The target is barstar.

Target sequence: MTNGSVPFKQVAIDASEIRDWPSFHAVFAKAFGFPDFYGRNMDAWIDSMTDLDDPSAGMSKVHSPPDGIVLVKVLNAKAFSKRCPEQYRALNDCSAFVNWRRLEQGSAPVLALSYHE

Starting minibinder sequence: MELLLEGRYRMRDVDDEGNVIYVTVYVYRVDGKYLLIEVKENPPDFEPTPEQLSKGFKEIFKKLR

Folding the sequences together gives this model.
């Protein structure tokens, strides 16, 4: 029996813990369970997110549900966008890039963002 | 950066307590190319009709190029 569609795997990112590039990567690596070899740069971030639908890739402990999407819930986003404009812009730009790269490969988008003040 | 809204979709979701909630999914094209997807929770008093709800992401994404 279905109790409705559950199209999202939600991941909370407490952006009050993000102050710079090292903390950006530390927070995302913890929330997603990126492996120790995670390169802690946005190219690595893009690669890890591109494979969110593939548990066997070993890039994340978080995975999109079948025919669904990973929803990144960014908490404290208003202060984050003012304190860390570079990281905020990169989050928007790189999530959009991941989705485009997947479309170019014939795959569905995998990432959505929800900004909470 | 040029942000163009390509679609707005209502969907059912479930919160951490198992309650049905409703969200609006906004699909944007960035610079005519990249695909930004933003989701916002609807107000608690919003009750969409079945016709207002998208059936799922498979349907939504078939409309993308």
């Amino acid at each position: 029996m279905t109790n409705g569609s559950v199209p999202f795997k939600q991941v909370a990112i407490d952006a009050s813990e993000i102050r710079d590039w090292p903390s950006f990567h530390a927070v995302f690596a913890k929330a997603f369970g990126f492996p120790d070899f995670y390169g802690r740069n946005m190219d690595a971030w893009i690669d890890s997110m591109t494979d969110l639908d593939d548990p066997s890739a070993g890039m994340s402990k978080v995975h999109s549900p079948p025919d669904g999407i990973v929803l990144v819930k960014v908490l404290n986003a208003k202060a984050f966008s003012k304190r860390c404009p570079e990281q905020y812009r990169a989050l928007n730009d790189c999530s959009a890039f991941v989705n485009w790269r997947r479309l170019e490969q014939g795959s569905a988008p995998v990432l959505a963002l929800s900004y909470h003040e | 950066m040029e942000l163009l809204l390509e679609g707005r979709y209502r969907m059912r979701d479930v919160d951490d307590e198992g309650n049905v909630i409703y969200v609006t999914v906004y699909v944007y094209r960035v610079d005519g190319k990249y695909l930004l997807i933003e989701v916002k929770e609807n107000p608690p008093d919003f009750e969409p009709t079945p016709e207002q709800l998208s059936k799922g992401f498979k349907e939504i994404f078939k409309k993308l190029r």

Nothing here is measured in a lab: every structure and every outcome is a computed prediction.

Round 1. What do the binder edits Glu41Val and Lys58Gly do to affinity for the target?

Prediction: They raise it, and this variant becomes the reference, the design that later edits build on and are compared with. Binder position 41 has no lasting target contact before or after. In the binder's helix, Lys58 grazes target Asp67, whereas Gly58 grazes target Gly4, Ser5 and Val6.

The binder also shifts. Its Val30 now rests on target Ala96, its Leu36 meets target Leu113, and its Glu47 forms a salt bridge with target Lys73, while its Met11 and Asp13 let go of target Pro7, Phe8 and Gln10. This repositioning may explain the gain, though neither edit can be credited alone.

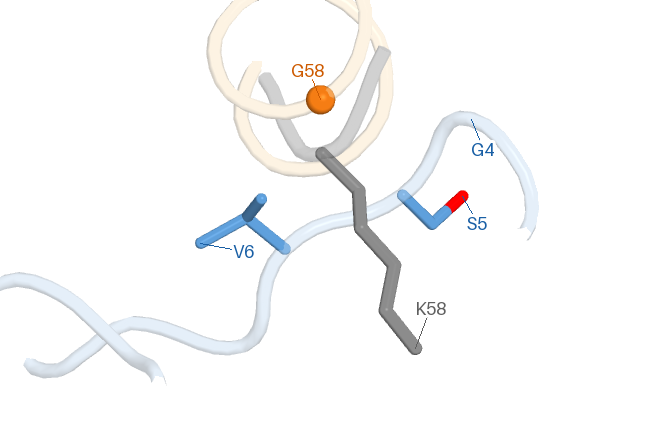
Lys58Gly near target Gly4, Ser5 and Val6, with the old binder laid onto the new pose, the old side chain gray, the new residue orange and the target's residues blue. Throughout, dashed lines are the polar contacts of just the one model drawn; the text goes by what most predictions agree on, which may be fewer bonds.

Round 2. In the model, do Leu35Asn and Glu59Pro tighten or loosen the complex?

Prediction: They loosen it greatly, leaving no reliable pose. In the reference, Leu35 on the binder's third strand makes backbone hydrogen bonds to target Ala96 and Asn99 and lies against Asn99, Leu103 and Pro109. Binder Glu59 only brushes target Gly4. Polar asparagine may suit that largely nonpolar patch poorly, and proline may disrupt the helix.

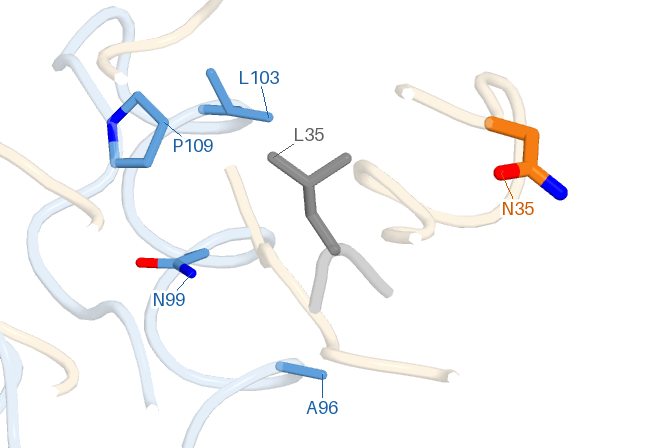
Leu35Asn laid onto the reference pose, with target Ala96, Asn99, Leu103 and Pro109.

Round 3. Would Leu35Val hurt the binder's grip on the target?

Prediction: No, it would improve it, and Val35 joins the reference. Valine keeps both backbone hydrogen bonds and the packing against target Asn99 and Leu103, giving up only Pro109. No added contact explains the gain. Valine's branched side chain favors strands, so it may steady this segment while keeping it nonpolar.

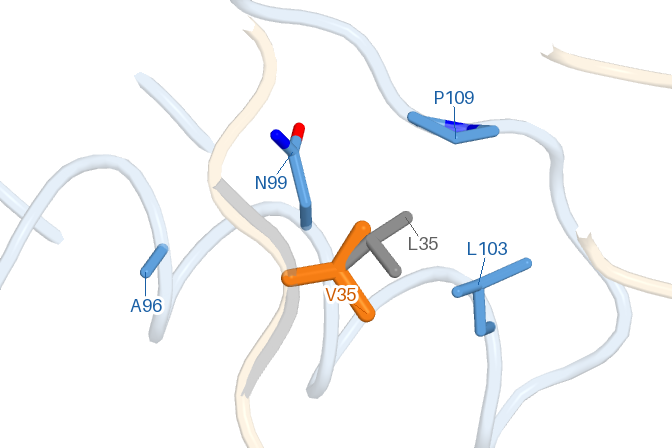
Leu35Val beside target Ala96, Asn99, Leu103 and Pro109.

Round 4. Are Ser54Asp and Glu59Lys a gain-of-affinity pair?

Prediction: No, they sharply reduce affinity. Binder Ser54 sits against target Phe8 and forms two hydrogen bonds with the backbone of target Val6, one through its own backbone and one through its hydroxyl. Asp54 touches target Ser5 and Phe8 but makes neither bond, and binder Phe57 loses target Leu71. Lys59 skims target Gly4 as the glutamate does, so position 54 is the likelier cause.

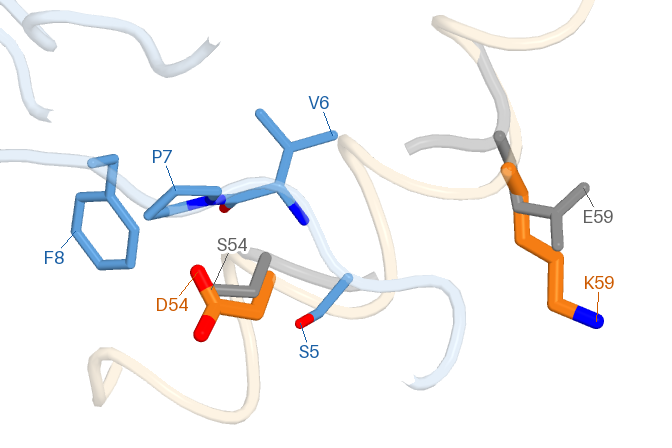
Ser54Asp and Glu59Lys, with target Ser5, Val6, Pro7 and Phe8.

Round 5. What does Phe61Leu do to affinity?

Prediction: It leaves it about unchanged, and the reference stays as it is. Binder Phe61 contacts target Val6, Ile69 and Pro109. The smaller leucine keeps Val6 and Pro109, while binder Leu64 loses its own contact with Pro109. The aromatic ring therefore seems dispensable when another nonpolar side chain takes its place.

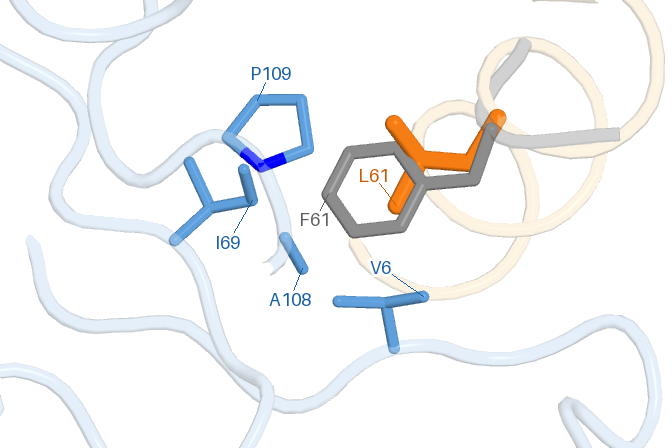
Phe61Leu among target Val6, Ile69, Ala108 and Pro109.

Round 6. Do Tyr34Ile and Lys55Glu tighten or loosen the modelled complex?

Prediction: They loosen it severely, and the binder can no longer be placed with confidence. In the reference, binder Tyr34 covers Ala96, Phe97 and Trp100 on a target helix, and binder Lys55 lightly touches target Gly4 and Ser5. Losing a ring beside two aromatic residues could be costly, as could reversing the charge at position 55.

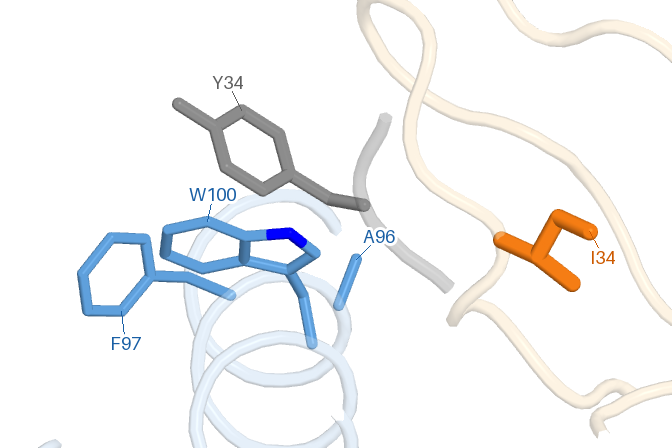
Tyr34Ile laid onto the reference pose, with target Ala96, Phe97 and Trp100.

Round 7. Would Glu47Ala with Phe57Met hurt the binder's grip?

Prediction: Yes, it would weaken binding greatly. Alanine cannot make the salt bridge from the binder's loop to target Lys73. Binder Phe57 nestles among target Val6, Phe8, Ile69, Leu71 and Ala112, and methionine misses the last two. A flexible chain probably fills this hydrophobic site less well than a broad ring, but either edit could account for the loss.

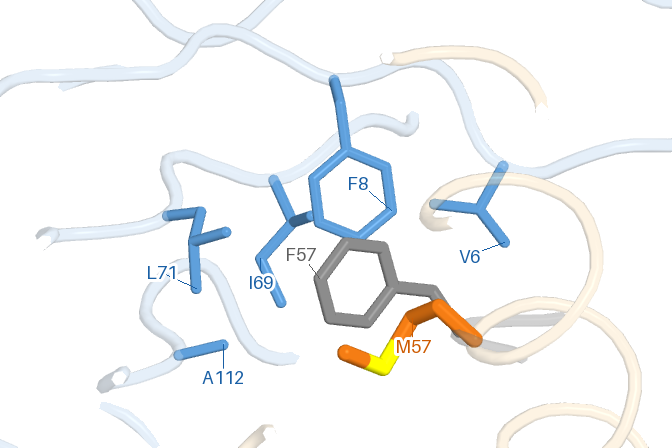
Phe57Met among target Val6, Phe8, Ile69, Leu71 and Ala112.

Round 8. Do Ile37Gln and Glu38Asp bring a gain in affinity?

Prediction: No, affinity falls steeply, and no dependable pose emerges. In the reference, binder Ile37 lies against target Pro109 and Ala112 and pairs its backbone with target Leu113. Binder Glu38 has only glancing contact with target Leu113 and Tyr115. Glutamine brings a polar group to a nonpolar spot and aspartate is a poor strand former, so together they may undo the pairing of binder and target strands.

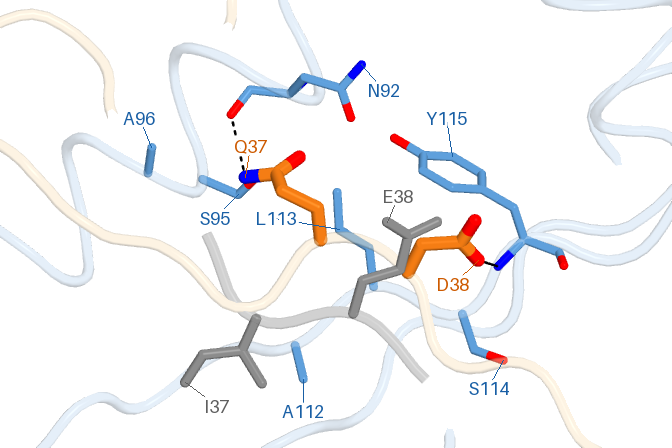
Ile37Gln and Glu38Asp, with target residues including Ala96, Ala112, Leu113 and Tyr115.

Round 9. What happens to affinity with Tyr34Leu and Glu59Asn?

Prediction: It drops. Like tyrosine, Leu34 reaches target Ala96, Phe97 and Trp100, and binder position 59 still only brushes target Gly4, so the contacts do not explain the decline. Leucine may match the aromatic surface less closely than a flat ring does, though Asn59 could also contribute.

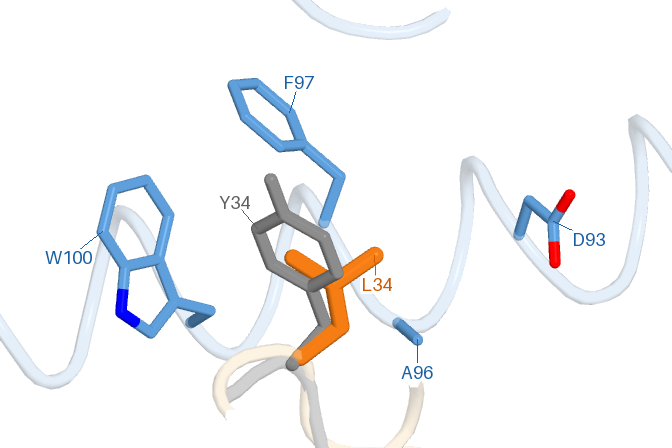
Tyr34Leu beside target Asp93, Ala96, Phe97 and Trp100.

Round 10. Is the modelled complex tighter or looser with Lys33Thr and Ser54Ala?

Prediction: It is much looser. Binder Lys33 leans on target Trp100, and threonine exchanges that packing for a backbone hydrogen bond. Ala54 keeps the backbone bond to target Val6 and the contact with Phe8, but has no hydroxyl for the second bond to Val6. That missing bond fits round 4, although the lost packing at position 33 may matter too.

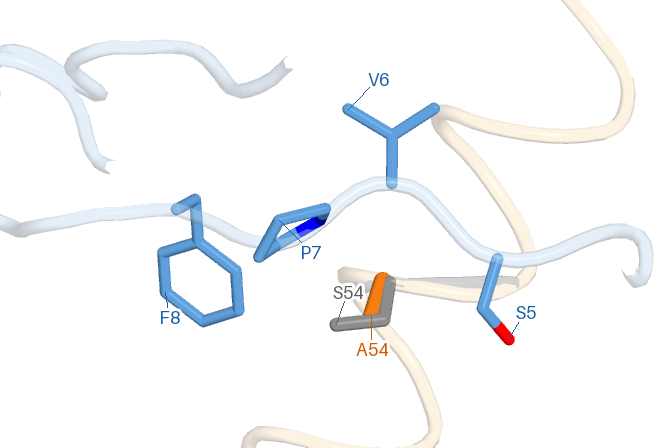
Ser54Ala beside target Ser5, Val6, Pro7 and Phe8.

Round 11. Would the Ser54Trp variant hurt the binder's hold on barstar?

Prediction: Yes, it would weaken binding by a wide margin. Tryptophan rests on target Val6 and Pro7, losing both hydrogen bonds to Val6 and the contact with Phe8. Binder Phe57 also parts from target Val6 and Leu71, and binder Phe61 from Val6. This single edit shows that position 54 matters in itself, probably because a small hydrogen bond donor lets the helix sit close to the target's backbone.

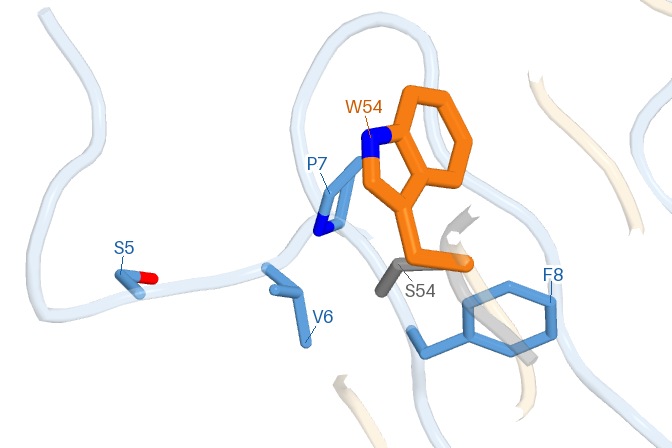
Ser54Trp beside target Ser5, Val6, Pro7 and Phe8.

Round 12. Is Tyr34Trp with Glu47Ser a gain-of-affinity combination?

Prediction: No, it reduces affinity. Trp34 keeps target Ala96, Phe97 and Trp100 and extends to Asp93, while Ser47 gives up the salt bridge to target Lys73 and finds no stable partner. The lost charge pair may outweigh the wider packing, but tryptophan's own effect cannot be separated out.

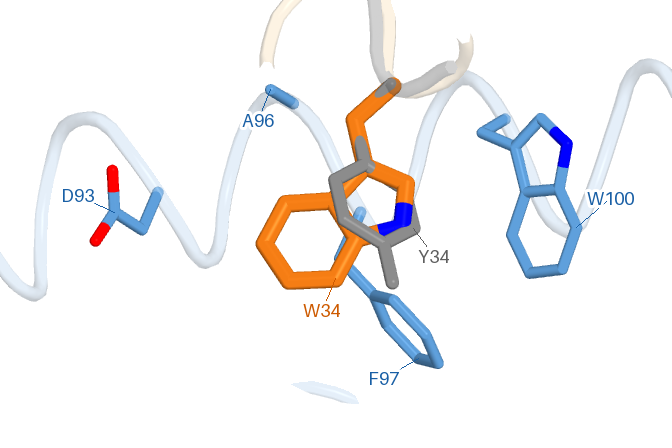
Tyr34Trp beside target Asp93, Ala96, Phe97 and Trp100.

Round 13. What do Glu47Leu and Glu59Ala do to affinity?

Prediction: They lower it greatly. Leu47 only grazes target Lys73 and has no charge to pair with it, while Ala59 keeps the same faint contact with target Gly4. Alanine, serine and leucine at binder position 47 all accompany losses, which points to the salt bridge, though each comes with a second edit.

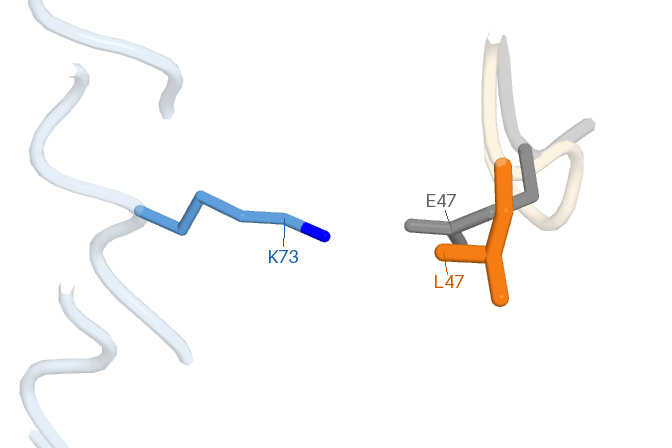
Glu47Leu next to target Lys73.

Round 14. In the model, does Lys55Tyr tighten or loosen the complex?

Prediction: It loosens it. Both residues merely skim target Gly4 and Ser5, so the contacts offer no explanation. Lysine may suit this part of the binder's helix through its charge or its helix-forming tendency. Even a position with little target contact is not necessarily free to change.

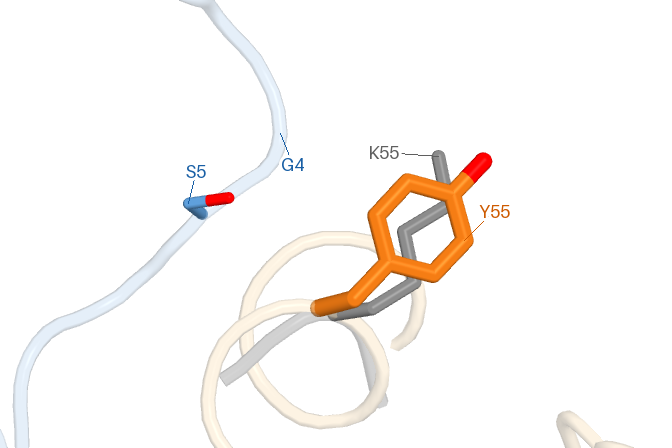
Lys55Tyr near target Gly4 and Ser5.

Round 15. Would Lys33Tyr and Tyr34Val hurt the binder's grip?

Prediction: Yes, binding would be far weaker. Tyr33 stays against target Trp100 and adds a backbone hydrogen bond to it, but Val34 reaches only target Ala96, losing Phe97 and Trp100. Valine is probably too short to span this patch, and a ring placed one position earlier does not appear to compensate.

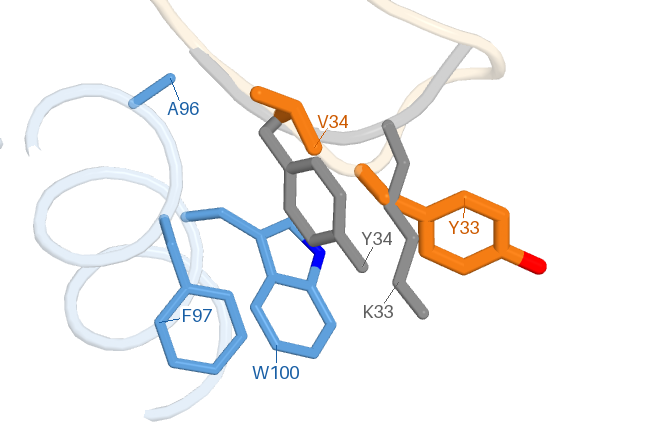
Lys33Tyr and Tyr34Val, with target Ala96, Phe97 and Trp100.

Round 16. Is Glu6Arg a gain-of-affinity edit?

Prediction: No, affinity is essentially unchanged, and the edit is not kept. Position 6, on the binder's first strand, has no persistent target contact with either side chain, which is probably why reversing its charge matters so little.

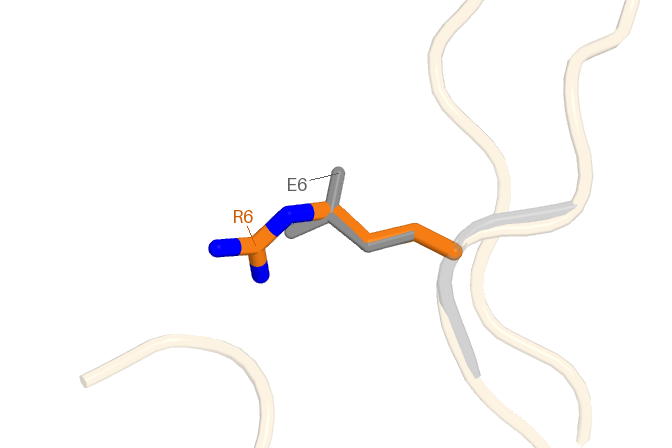
Glu6Arg, with no target residue close enough to be drawn.

Round 17. What do Phe61Leu and Leu64Val together do to affinity?

Prediction: They raise it, and both enter the reference. Leu61 again keeps target Val6 and Pro109 and drops Ile69. Binder position 64 moves from target Pro109 to Leu103, and binder Ile37 also leaves Pro109. Since Phe61Leu alone is neutral in round 5, Leu64Val appears to make the difference, perhaps through its nonpolar contact with Leu103. Whether it helps without Leu61 is untested.

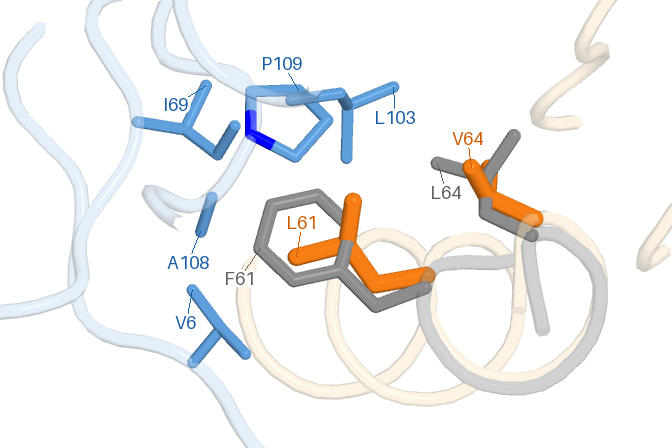
Phe61Leu and Leu64Val, with target Val6, Ile69, Leu103, Ala108 and Pro109.

Round 18. Do Lys55His and Phe57Met tighten or loosen the modelled complex?

Prediction: They loosen it greatly. His55 brushes target Gly4 but no longer Ser5. Met57 gains a backbone hydrogen bond to target Gly4, yet misses Leu71 and Ala112, as in round 7. Binder Ile37, Val39 and Pro44 pick up target Pro109, Leu71 and His116 respectively, while binder Leu36 and Val64 lose target Leu113 and Leu103. An underfilled site at position 57 is a plausible cause, though round 14 shows that replacing Lys55 can carry its own cost.

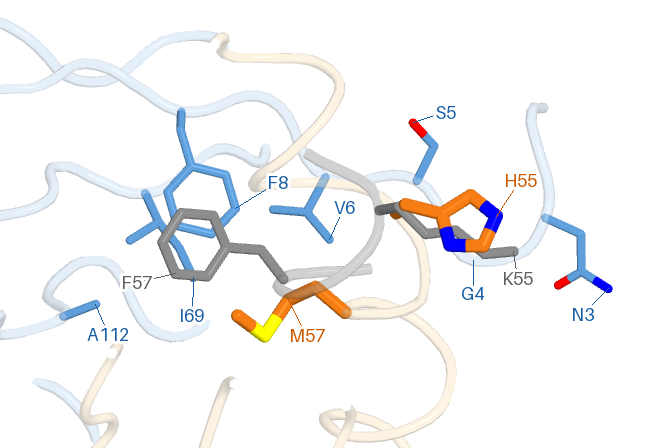
Lys55His and Phe57Met, with target residues including Gly4, Val6, Phe8, Ile69 and Ala112.

The best design overall is the reference from round 17, carrying Leu35Val, Glu41Val, Lys58Gly, Phe61Leu and Leu64Val. It is predicted to bind far better than the starting design, and its interface is modelled with confidence.

Final sequence: MELLLEGRYRMRDVDDEGNVIYVTVYVYRVDGKYVLIEVKVNPPDFEPTPEQLSKGFGEILKKVR

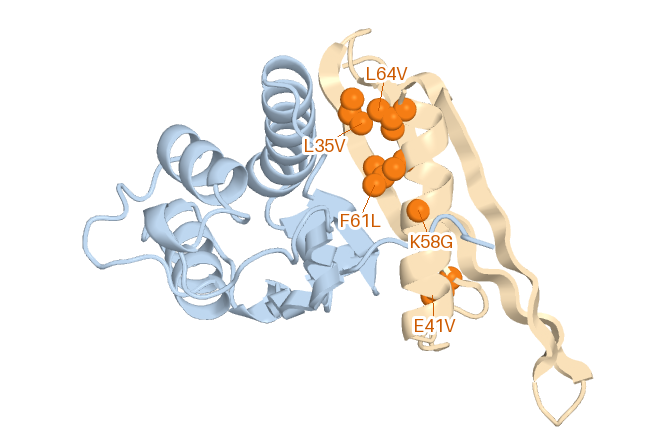
The whole final complex, with barstar pale blue, the binder pale orange and the side chains that differ from the start as orange spheres.

What does barstar want from a binder?

The predictions favor a strand and a helix working together. Along the binder's strand, Val35 makes backbone hydrogen bonds to target Ala96 and Asn99, and Ile37 and Val39 pair with target Leu113. Nonpolar, strand-forming side chains seem to suit these positions, with valine preferred to leucine at 35. Tyrosine at binder position 34 covers target Ala96, Phe97 and Trp100, with binder Lys33 alongside.

On the binder's helix, the predictions favor a small hydroxyl-bearing serine at 54 for the backbone of target Val6, and phenylalanine at 57 to reach target Leu71 and Ala112. Leucine at 61 with valine at 64 covers target Val6, Pro109 and Leu103. Binder Gly58 and Val41 together accompany the pose in which acidic Glu47 meets target Lys73.

The clearest things to avoid are tryptophan's bulk at binder position 54 and tyrosine in place of Lys55. Paired edits also argue, less directly, against polar residues at 35 and 37, nonaromatic residues at 34 and 57, losing the hydroxyl at 54 or the charge at 47, and proline within the helix.